# Binding around a loop lysine of thiamine-phosphate pyrophosphorylase

A lysine in a loop of thiamine-phosphate pyrophosphorylase from Algoriphagus offers a binder two things: a positive charge to pair with and a hydrocarbon stem to lean on. Our 66-residue minibinder meets it with both helices. Every structure and outcome discussed here is computed, and none is measured.

Target sequence: MSQFTRINPGVYLVVDPSINENQLMESLEKAIAAKPCAVQIWDNFKSPDQVAARICKIKAICRGTRIPILMNNHPEWVELFDLDGVHFDVLPSDHLLSLPKLRQQGKLIGVTINNDFDQIQQALFAKVDYLSFCSMFPSSTANSCDLVEFETVQKTREITSIPIFLAGGISPEKVPKLSDLDFDGIAVVSGVMSAADPGKAISNYQKLLTDLKK

Starting binder: SSEMLEIYKMYVEFAKEDLERAKAEYEEAKGKSEKARKKALKSARLRLIEYQQYQKFLEDYKEANA

Computed backbone of the complex, before any changes:
């Protein structure tokens, strides 16, 4: 039985498992203390041999918290390692057959979207648990994706009540620019995990998000 | 196929569960701010529409395969 029925609003932390192990564990431990609303393990492992060890260490750091752990792109690892959900970079082509099984197991399902409204509607029809819009702003780590138009987020909010997260190029100074959107949180990677104090970085984003709602 | 029929039935049940949760959240919101009540009501209305859409998808599938 899954302990999570939804993703809570807030800062959604994405971790790169390919970085130095000591740096990863230290940064994650500090970040978790600030209570992000979720942790996603990016599928950017250096080698297959490290997958199980790195996932298990991340699970251990999050043990005893109420923070769900999601796997990027590998639903088979969600089952194998008993993680809390999966996040797809693209809605799988077999989603009508594959996603109901994960949902019956109580696993959270999320997907990255952009301006393709047909993909948005397919994700909603498949009953994913949350959406993540990427990229809201230009990013030097950019995946060359088209920028998400604010109108797309607004139209999506009108047709669904599920959590909406915003991602891509969202530095702290950019957060106020999102004030006209009705969203539930932001997803961050390097802006937190590479900070001198990852917990403080998360808390800063949390304060900015709280101030935005005033 | 019978597999697709069961999948559509599962989506109707998922939508029903989501609707019941949203209705419970709306009942809890009645003791809160007007903004919270309006948001919970909008969420419950969206879940009702969604549930009705899945019921129609299931009915349409049954007719097409009768």
């Amino acid at each position: 039985m899954s302990q999570f029925t939804r993703i809570n609003p807030g800062v959604y932390l994405v971790v790169d498992p390919s970085i130095n192990e000591n740096q990863l564990m230290e940064s994650l431990e500090k970040a978790i203390a600030a209570k992000p609303c979720a942790v996603q393990i990016w599928d950017n492992f250096k080698s297959p041999d490290q997958v199980a060890a790195r996932i298990c260490k991340i699970k251990a750091i999050c043990r005893g918290t109420r923070i769900p752990i999601l796997m990027n792109n590998h639903p088979e690892w969600v089952e194998l390692f008993d993680l809390d959900g999966v996040h797809f970079d693209v809605l799988p082509s077999d989603h009508l057959l594959s996603l109901p099984k994960l949902r019956q197991q109580g696993k959270l399902i999320g997907v990255t979207i952009n301006n393709d409204f047909d993909q948005i509607q397919q994700a909603l029809f498949a009953k994913v648990d949350y959406l993540s819009f990427c990229s809201m702003f230009p990013s030097s780590t950019a995946n060359s994706c088209d920028l998400v138009e604010f109108e797309t987020v607004q139209k999506t909010r009108e047709i669904t009540s599920i959590p909406i997260f915003l991602a891509g190029g969202i530095s702290p100074e950019k957060v106020p620019k999102l004030s006209d959107l009705d969203f539930d949180g932001i997803a961050v990677v390097s802006g937190v995990m590479s900070a001198a104090d990852p917990g403080k970085a998360i808390s800063n984003y949390q304060k900015l998000l709280t101030d935005l709602k005033k | 196929s019978s597999e697709m029929l069961e999948i559509y039935k599962m989506y109707v049940e998922f939508a029903k569960e989501d609707l019941e949760r949203a209705k419970a959240e709306y009942e809890e919101a009645k003791g809160k701010s007007e903004k919270a009540r309006k948001k919970a009501l909008k969420s419950a209305r969206l879940r009702l529409i969604e549930y009705q859409q899945y019921q129609k998808f299931l009915e349409d599938y049954k007719e097409a395969n009768a």

That lysine is the target's Lys127. The binder's first helix runs past the target's Leu96, Leu97, Pro100 and Arg103, while the second reaches Phe125 and the stretch from Ile159 to Ser161. Each design is built on the best one so far, the template, and compared with it.

## The second helix beside Lys127

Problem: What do the replacements R47V and Y54H do in the binder's second helix?

Solution: The design ranks far higher and becomes the template. Arg47 holds a positive charge near the target's Lys127, and neutral Val47, which only grazes Ser161, plausibly relieves that repulsion. His54 keeps the tyrosine's packing against the target's Phe125 and Lys127 and its hydrogen bond to the Phe125 backbone, but loses the bond to Leu124. The binder's Tyr11 also gains hydrogen bonds to the target backbone at His95 and Leu96. Neither replacement can take sole credit.

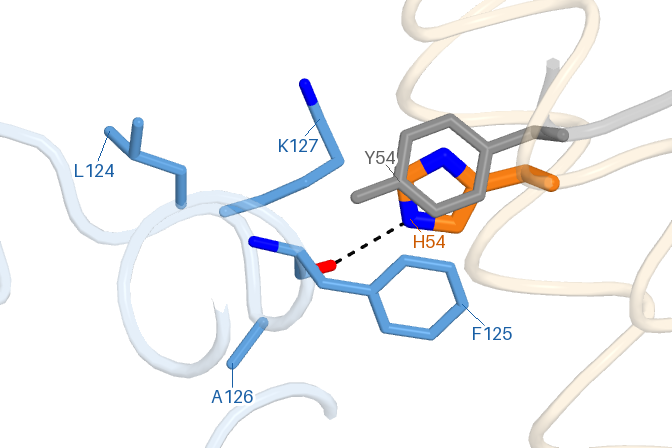
Y54H beside the target's Leu124, Phe125 and Lys127, with the old side chain gray, the new one orange and target residues blue. Here and below, any dashes link polar atoms that lie close in one sampled model; the description keeps to bonds found in a majority of the models.

Problem: How do L46K and E50W fare on the same helix?

Solution: Predicted binding is greatly reduced, and the binder cannot be placed reliably. In the template, Leu46 rests on the target's Ile159 and Thr160, and Glu50 forms a salt bridge with Lys127. Charging a hydrophobic contact and exchanging an acid for a bulky ring could each be costly.

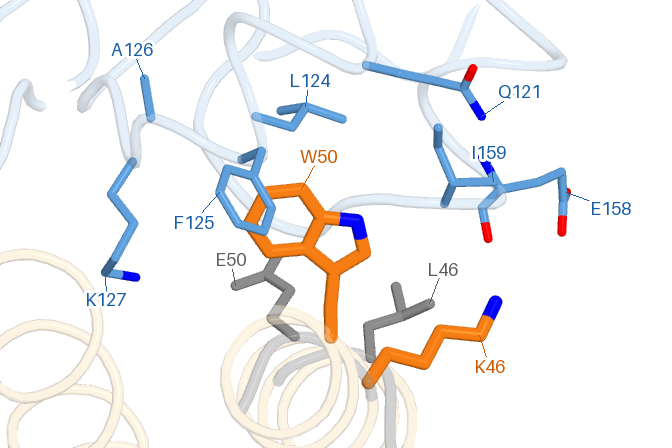
L46K and E50W overlaid on the template's pose, near the target's Phe125, Lys127 and Ile159.

## The face toward Pro100, Arg103 and Phe125

Problem: What happens with Y11F and A15E in the first helix?

Solution: This design ranks far lower, with no dependable pose. Phenylalanine lacks the hydroxyl that the binder's Tyr11 offers to the target backbone. Ala15 just brushes the target's Lys127, so glutamate might supply a partner charge, but it might also crowd the site or repel the binder's Asp18. The pair leaves the cause open.

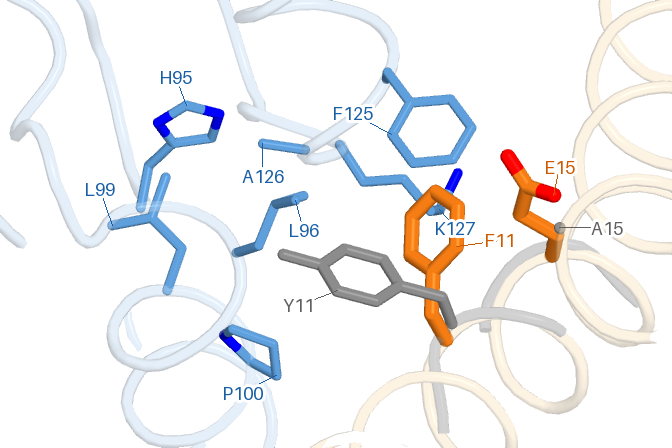
Y11F and A15E laid onto the template's pose, with the target's His95, Leu96, Pro100 and Lys127.

Problem: What follows from D18E in the first helix and F57Y in the second?

Solution: Predicted binding falls sharply, and the binder's placement becomes uncertain. Its Asp18 bridges the target's Arg103 and Lys127, while Phe57 lies against Phe125. Glutamate keeps the charge but adds a carbon, which may spoil the double pairing, although the new hydroxyl at position 57 could also matter.

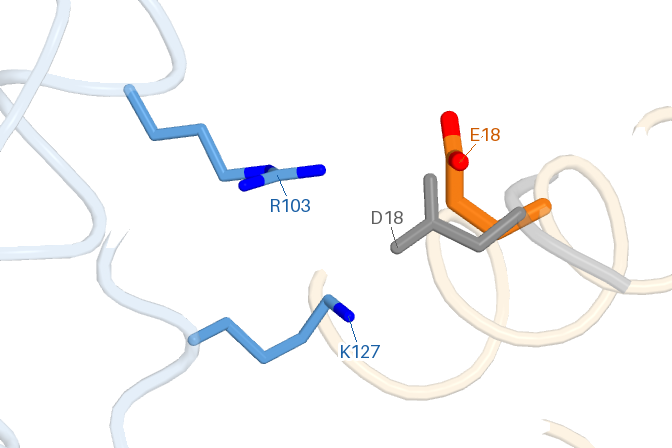
D18E on the template's pose, with the target's Arg103 and Lys127.

Problem: Where does a design with I7V and F14Y, both in the first helix, rank?

Solution: About level with the template, which stays. The shorter Val7 touches the target's Leu96 instead of Leu97. Tyr14 retains the target's Arg103 and Lys127 but leaves Pro100. The binder's Met4 picks up Leu96, while Met10 loses Gln104 and Tyr11 its bond to Leu96. These gains and losses may roughly cancel.

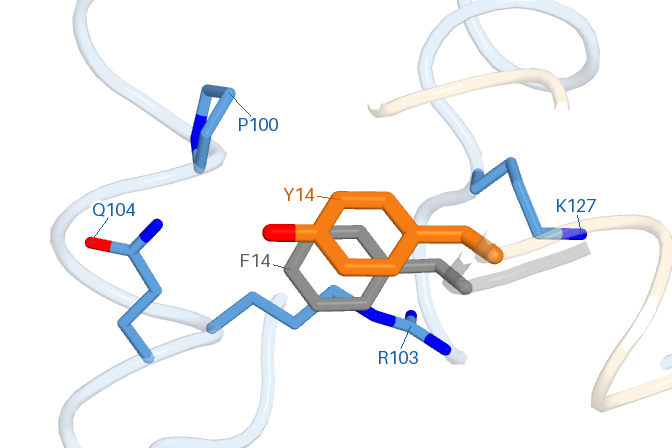
F14Y among the target's Pro100, Arg103, Gln104 and Lys127.

Problem: And F14D, together with Q53V in the second helix?

Solution: The design ranks far lower and finds no convincing pose. The binder's Phe14 covers the target's Pro100, Arg103 and Lys127, whereas Gln53 only skims Phe125. Aspartate complements the nearby charges but cannot supply a ring's broad nonpolar surface, the likelier loss of the two.

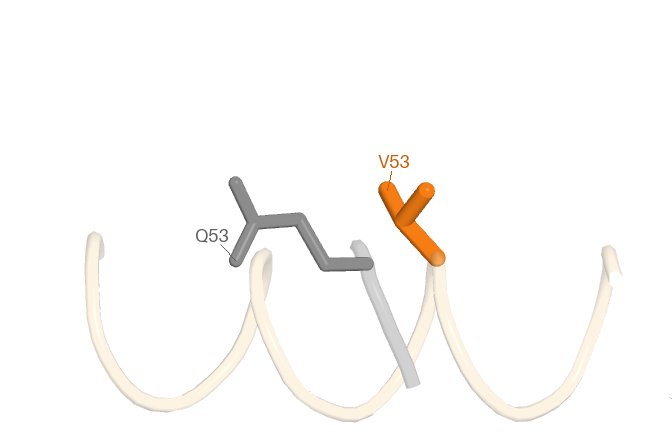
Q53V on the template's pose, with no target residue close enough to draw.

Problem: What is the effect of E25Q and H54Q, one in each helix?

Solution: Predicted binding is reduced. Gln54 preserves the histidine's hydrogen bond and packing with the target's Phe125 but no longer lies against Lys127. Neutral Gln25 gives up a marginal contact with the target's Arg6. A flat ring may cover the lysine better, though the lost charge could contribute too.

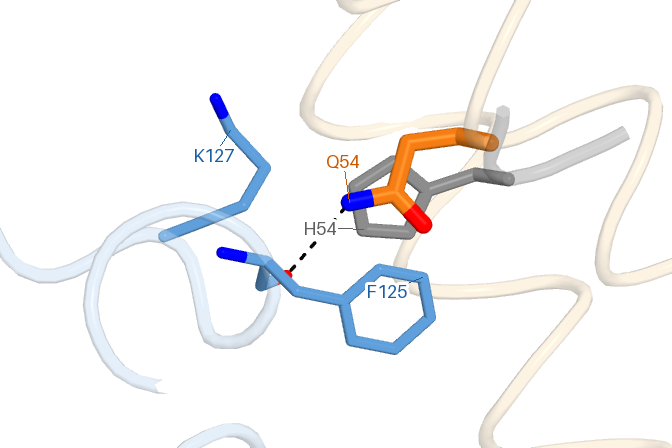
H54Q next to the target's Phe125 and Lys127.

Problem: How does the template respond to Y11W with Q53L?

Solution: The result ranks far lower. Trp11 keeps the tyrosine's packing partners and adds the target's Leu99, retaining the backbone bond to Leu96 but not to His95. Leu53, like the glutamine before it, hardly reaches the target's Phe125. These modest contact changes do not explain so large a drop.

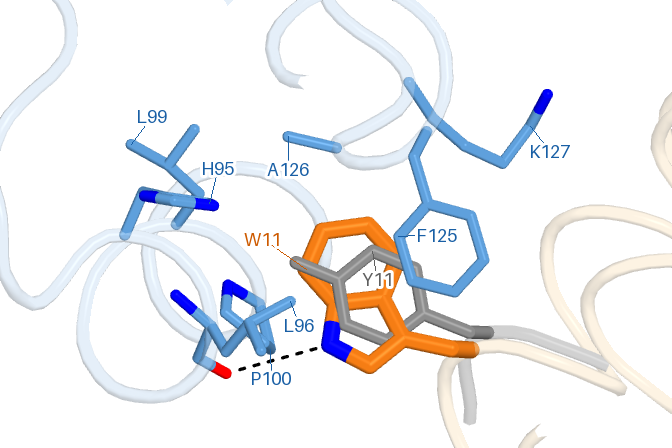
Y11W with the target's His95, Leu96, Leu99, Pro100 and Lys127.

## The Ser161 loop and the surroundings of Phe125

Problem: What do S43N and F57A do at opposite ends of the second helix's contact face?

Solution: Predicted binding is improved, and both replacements enter the template. Asn43 keeps the serine's hydrogen bond to the target's Ser161 and adds packing there. Ala57 still touches the target's Phe125, and the binder's Tyr8 now meets that ring too, perhaps using the vacated room. Tyr11 loses its bond to the Leu96 backbone. Either end could account for the gain.

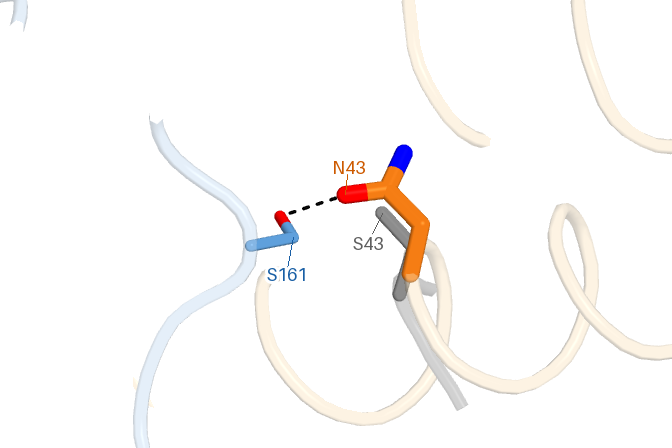
S43N beside the target's Ser161.

Problem: How do Y8R and F14Y fare in the first helix?

Solution: The design ranks lower. Arg8 only grazes the target's Leu96 and Phe125, where Tyr8 sits against Phe125. Tyr14 loses the phenylalanine's contact with the target's Gln104. The binder's Tyr11 also loses its bond to His95, and His54 its contact with Lys127. Since F14Y is tolerated alongside I7V, suspicion leans toward Y8R.

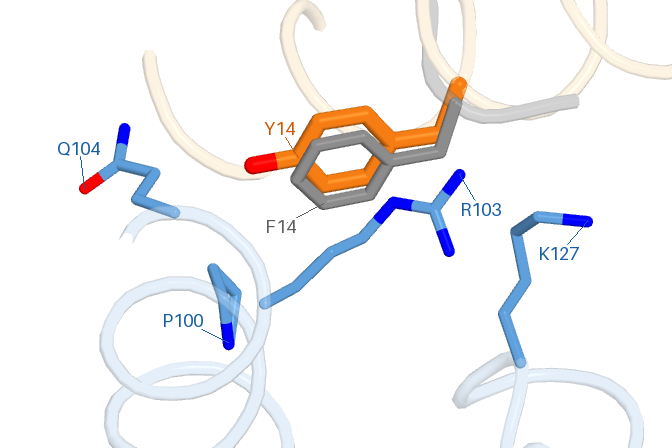
F14Y facing the target's Pro100, Arg103, Gln104 and Lys127.

Problem: What about E3R and Y8P, near the start of that helix?

Solution: Predicted binding is reduced. The binder's Glu3 and Tyr8 lean on the target's Leu97 and Phe125 respectively, and neither successor holds a steady contact. The same Tyr11 and His54 interactions disappear again. Proline lacks a backbone amide hydrogen, so it may also disturb the helix.

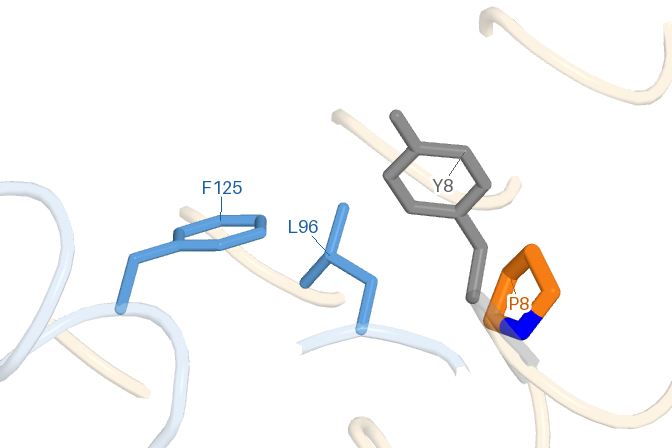
Y8P near the target's Leu96 and Phe125.

## The Pro100 patch and the Arg157 edge

Problem: What comes of Y11L in the first helix with K42R in the second?

Solution: The design ranks higher and is the new template. Leu11 gives up the target's His95 and Leu96, keeps Pro100, Ala126 and Lys127, and adds Phe125. Where Lys42 scarcely reaches the target's Arg157, Arg42 bonds to its backbone and forms a salt bridge with Asp182, apparently offsetting the nearby like charge.

Elsewhere, the binder's Glu3 and Glu17 gain salt bridges with the target's Lys101 and Arg103, Leu46 reaches Glu158, and Asn43 loses its hydrogen bond to Ser161. The credit belongs to the pair.

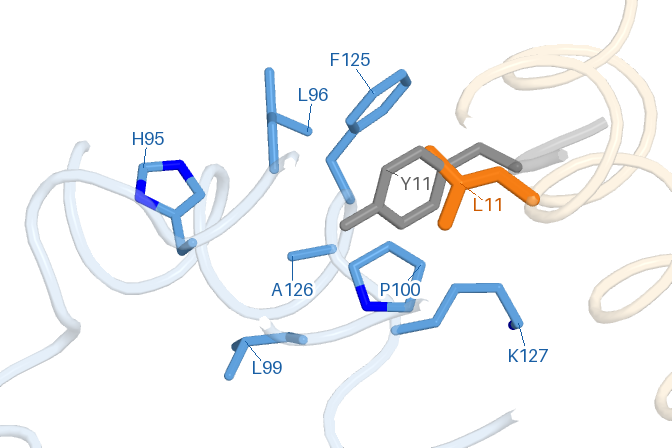
Y11L amid the target's His95, Leu96, Pro100, Phe125 and Lys127.

Problem: What if D18E and N43Q each lengthen a binder side chain by one carbon?

Solution: Predicted binding is greatly reduced, leaving no trustworthy pose. The template's Asp18 pairs with the target's Arg103 and Lys127, and Asn43 rests on Ser161. Both designs containing D18E fall steeply, suggesting that reach matters as well as charge, although neither isolates it.

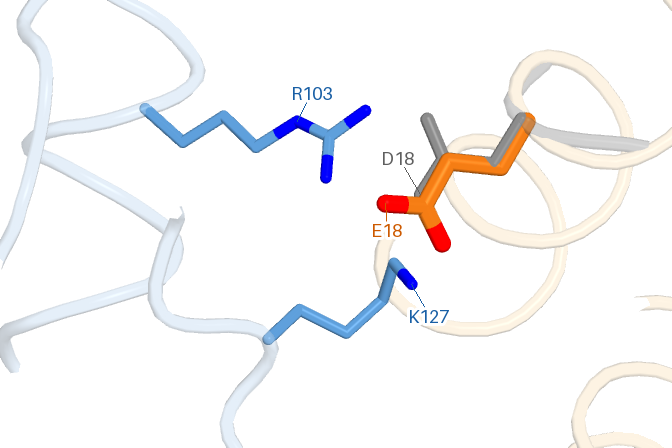
D18E superimposed on the template's pose, beside the target's Arg103 and Lys127.

Problem: Where do M4N and L46E, one in each helix, leave the design?

Solution: Far lower, and without a reliable placement. The binder's Met4 merely brushes the target's Leu96, but Leu46 lies along Glu158 through Ser161. Glutamate there would put a charge on a packed surface beside another acid. Together with the L46K design, this suggests that the position favors a nonpolar side chain over either charge.

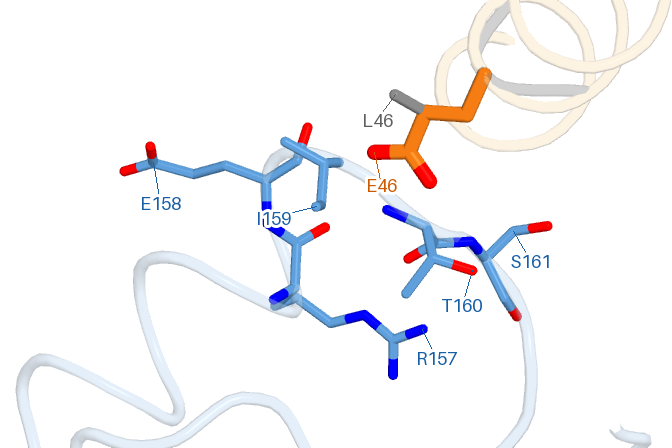
L46E on the template's pose, along the target's Arg157 to Ser161.

## Along the first helix

Problem: What is the result of Y8I and E25L?

Solution: The design ranks lower. Ile8 drops the tyrosine's contact with the target's Phe125, and Leu25 cannot make the salt bridge that Glu25 now forms with the target's Arg6. The binder's Glu17 also loses Arg103. Neither new side chain steadily touches the target, so their hydrophobicity presumably buys little.

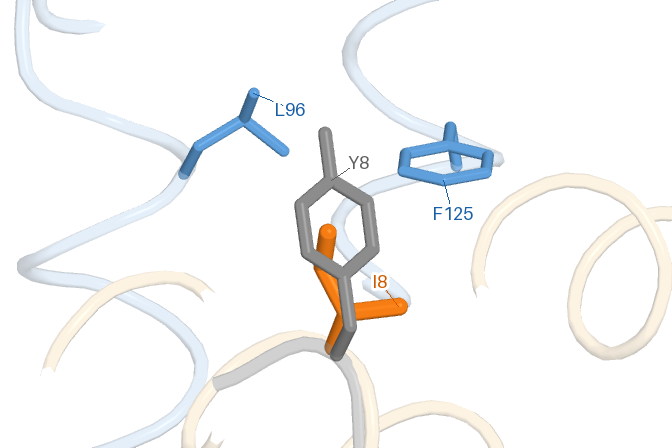
Y8I with the target's Leu96 and Phe125.

Problem: What happens when L11Y restores tyrosine and F14W enlarges the neighboring ring?

Solution: Predicted binding is reduced. Trp14 keeps the phenylalanine's partners, but Tyr11 lacks the leucine's contact with the target's Phe125. The binder's Ile7 and Met10 both leave Pro100, and Glu3 loses Lys101. Two larger rings may prop this end of the helix away from the target.

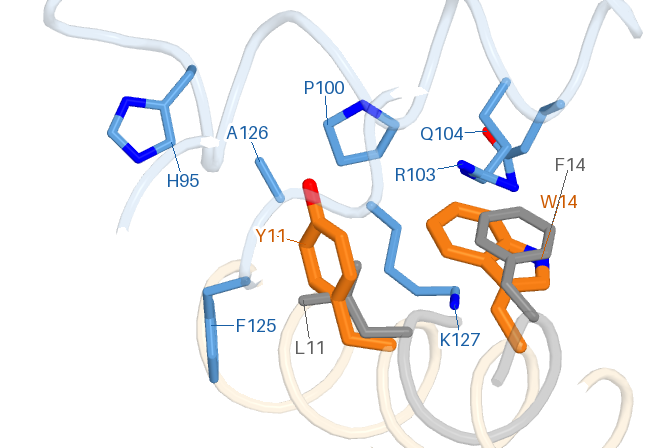
L11Y and F14W against the target's Pro100, Arg103, Phe125 and Lys127.

Problem: How does F14Y fare in the company of D18W?

Solution: This design ranks far lower, with its pose unresolved. Tryptophan cannot reproduce the salt bridges from the binder's Asp18 to the target's Arg103 and Lys127. Tyr14 adds a hydroxyl to the ring covering those same residues, but its other designs fare less badly, so D18W is the likelier cause.

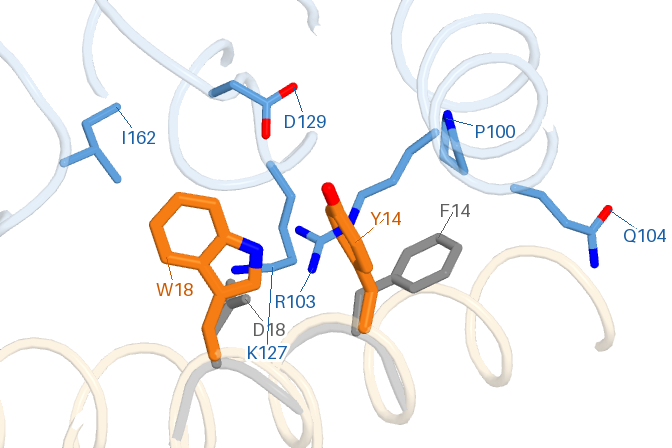
F14Y and D18W laid onto the template's pose, near the target's Pro100, Arg103 and Lys127.

## The whole interface

The best design is the one that adds Y11L and K42R to R47V, Y54H, S43N and F57A. It ranks far higher than the start, and its interface is predicted with confidence.

Final binder: SSEMLEIYKMLVEFAKEDLERAKAEYEEAKGKSEKARKKALRNARLVLIEYQQHQKALEDYKEANA

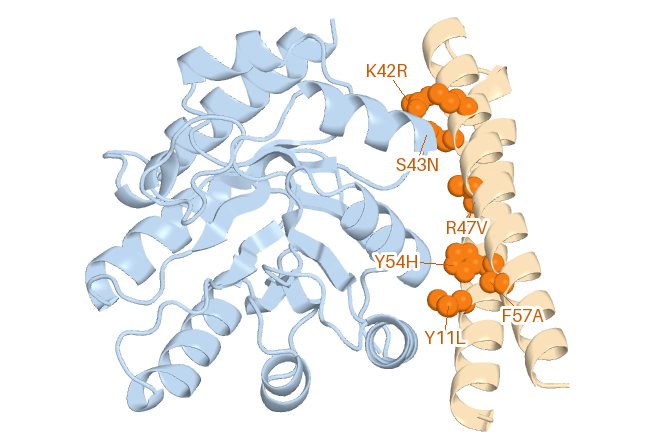
The final complex, with the target pale blue, the binder pale orange and side chains that differ from the start as orange spheres.

What does this target want? Because replacements come in pairs, individual preferences remain inferences. On the binder's first helix, the predictions favor hydrophobic Leu11 and Phe14 over the target's Pro100 and Lys127, supported by Ile7 and Met10, with aromatic Tyr8 against Phe125. They favor a short acid, Asp18, between the target's Arg103 and Lys127, and glutamates at binder positions 3, 17 and 25 for the surrounding positive charges.

On the second helix, they favor Arg42 reaching the target's Asp182, Asn43 and nonpolar Leu46 along the Ser161 loop, and a neutral residue at position 47. The binder's Glu50 stays, now hydrogen bonded to the target's Thr160, while His54 and a small Ala57 meet Phe125. The predictions disfavor positive charge facing Lys127, charge at binder positions 14 or 46, anything longer than aspartate at 18, and tryptophan in the middle of the interface.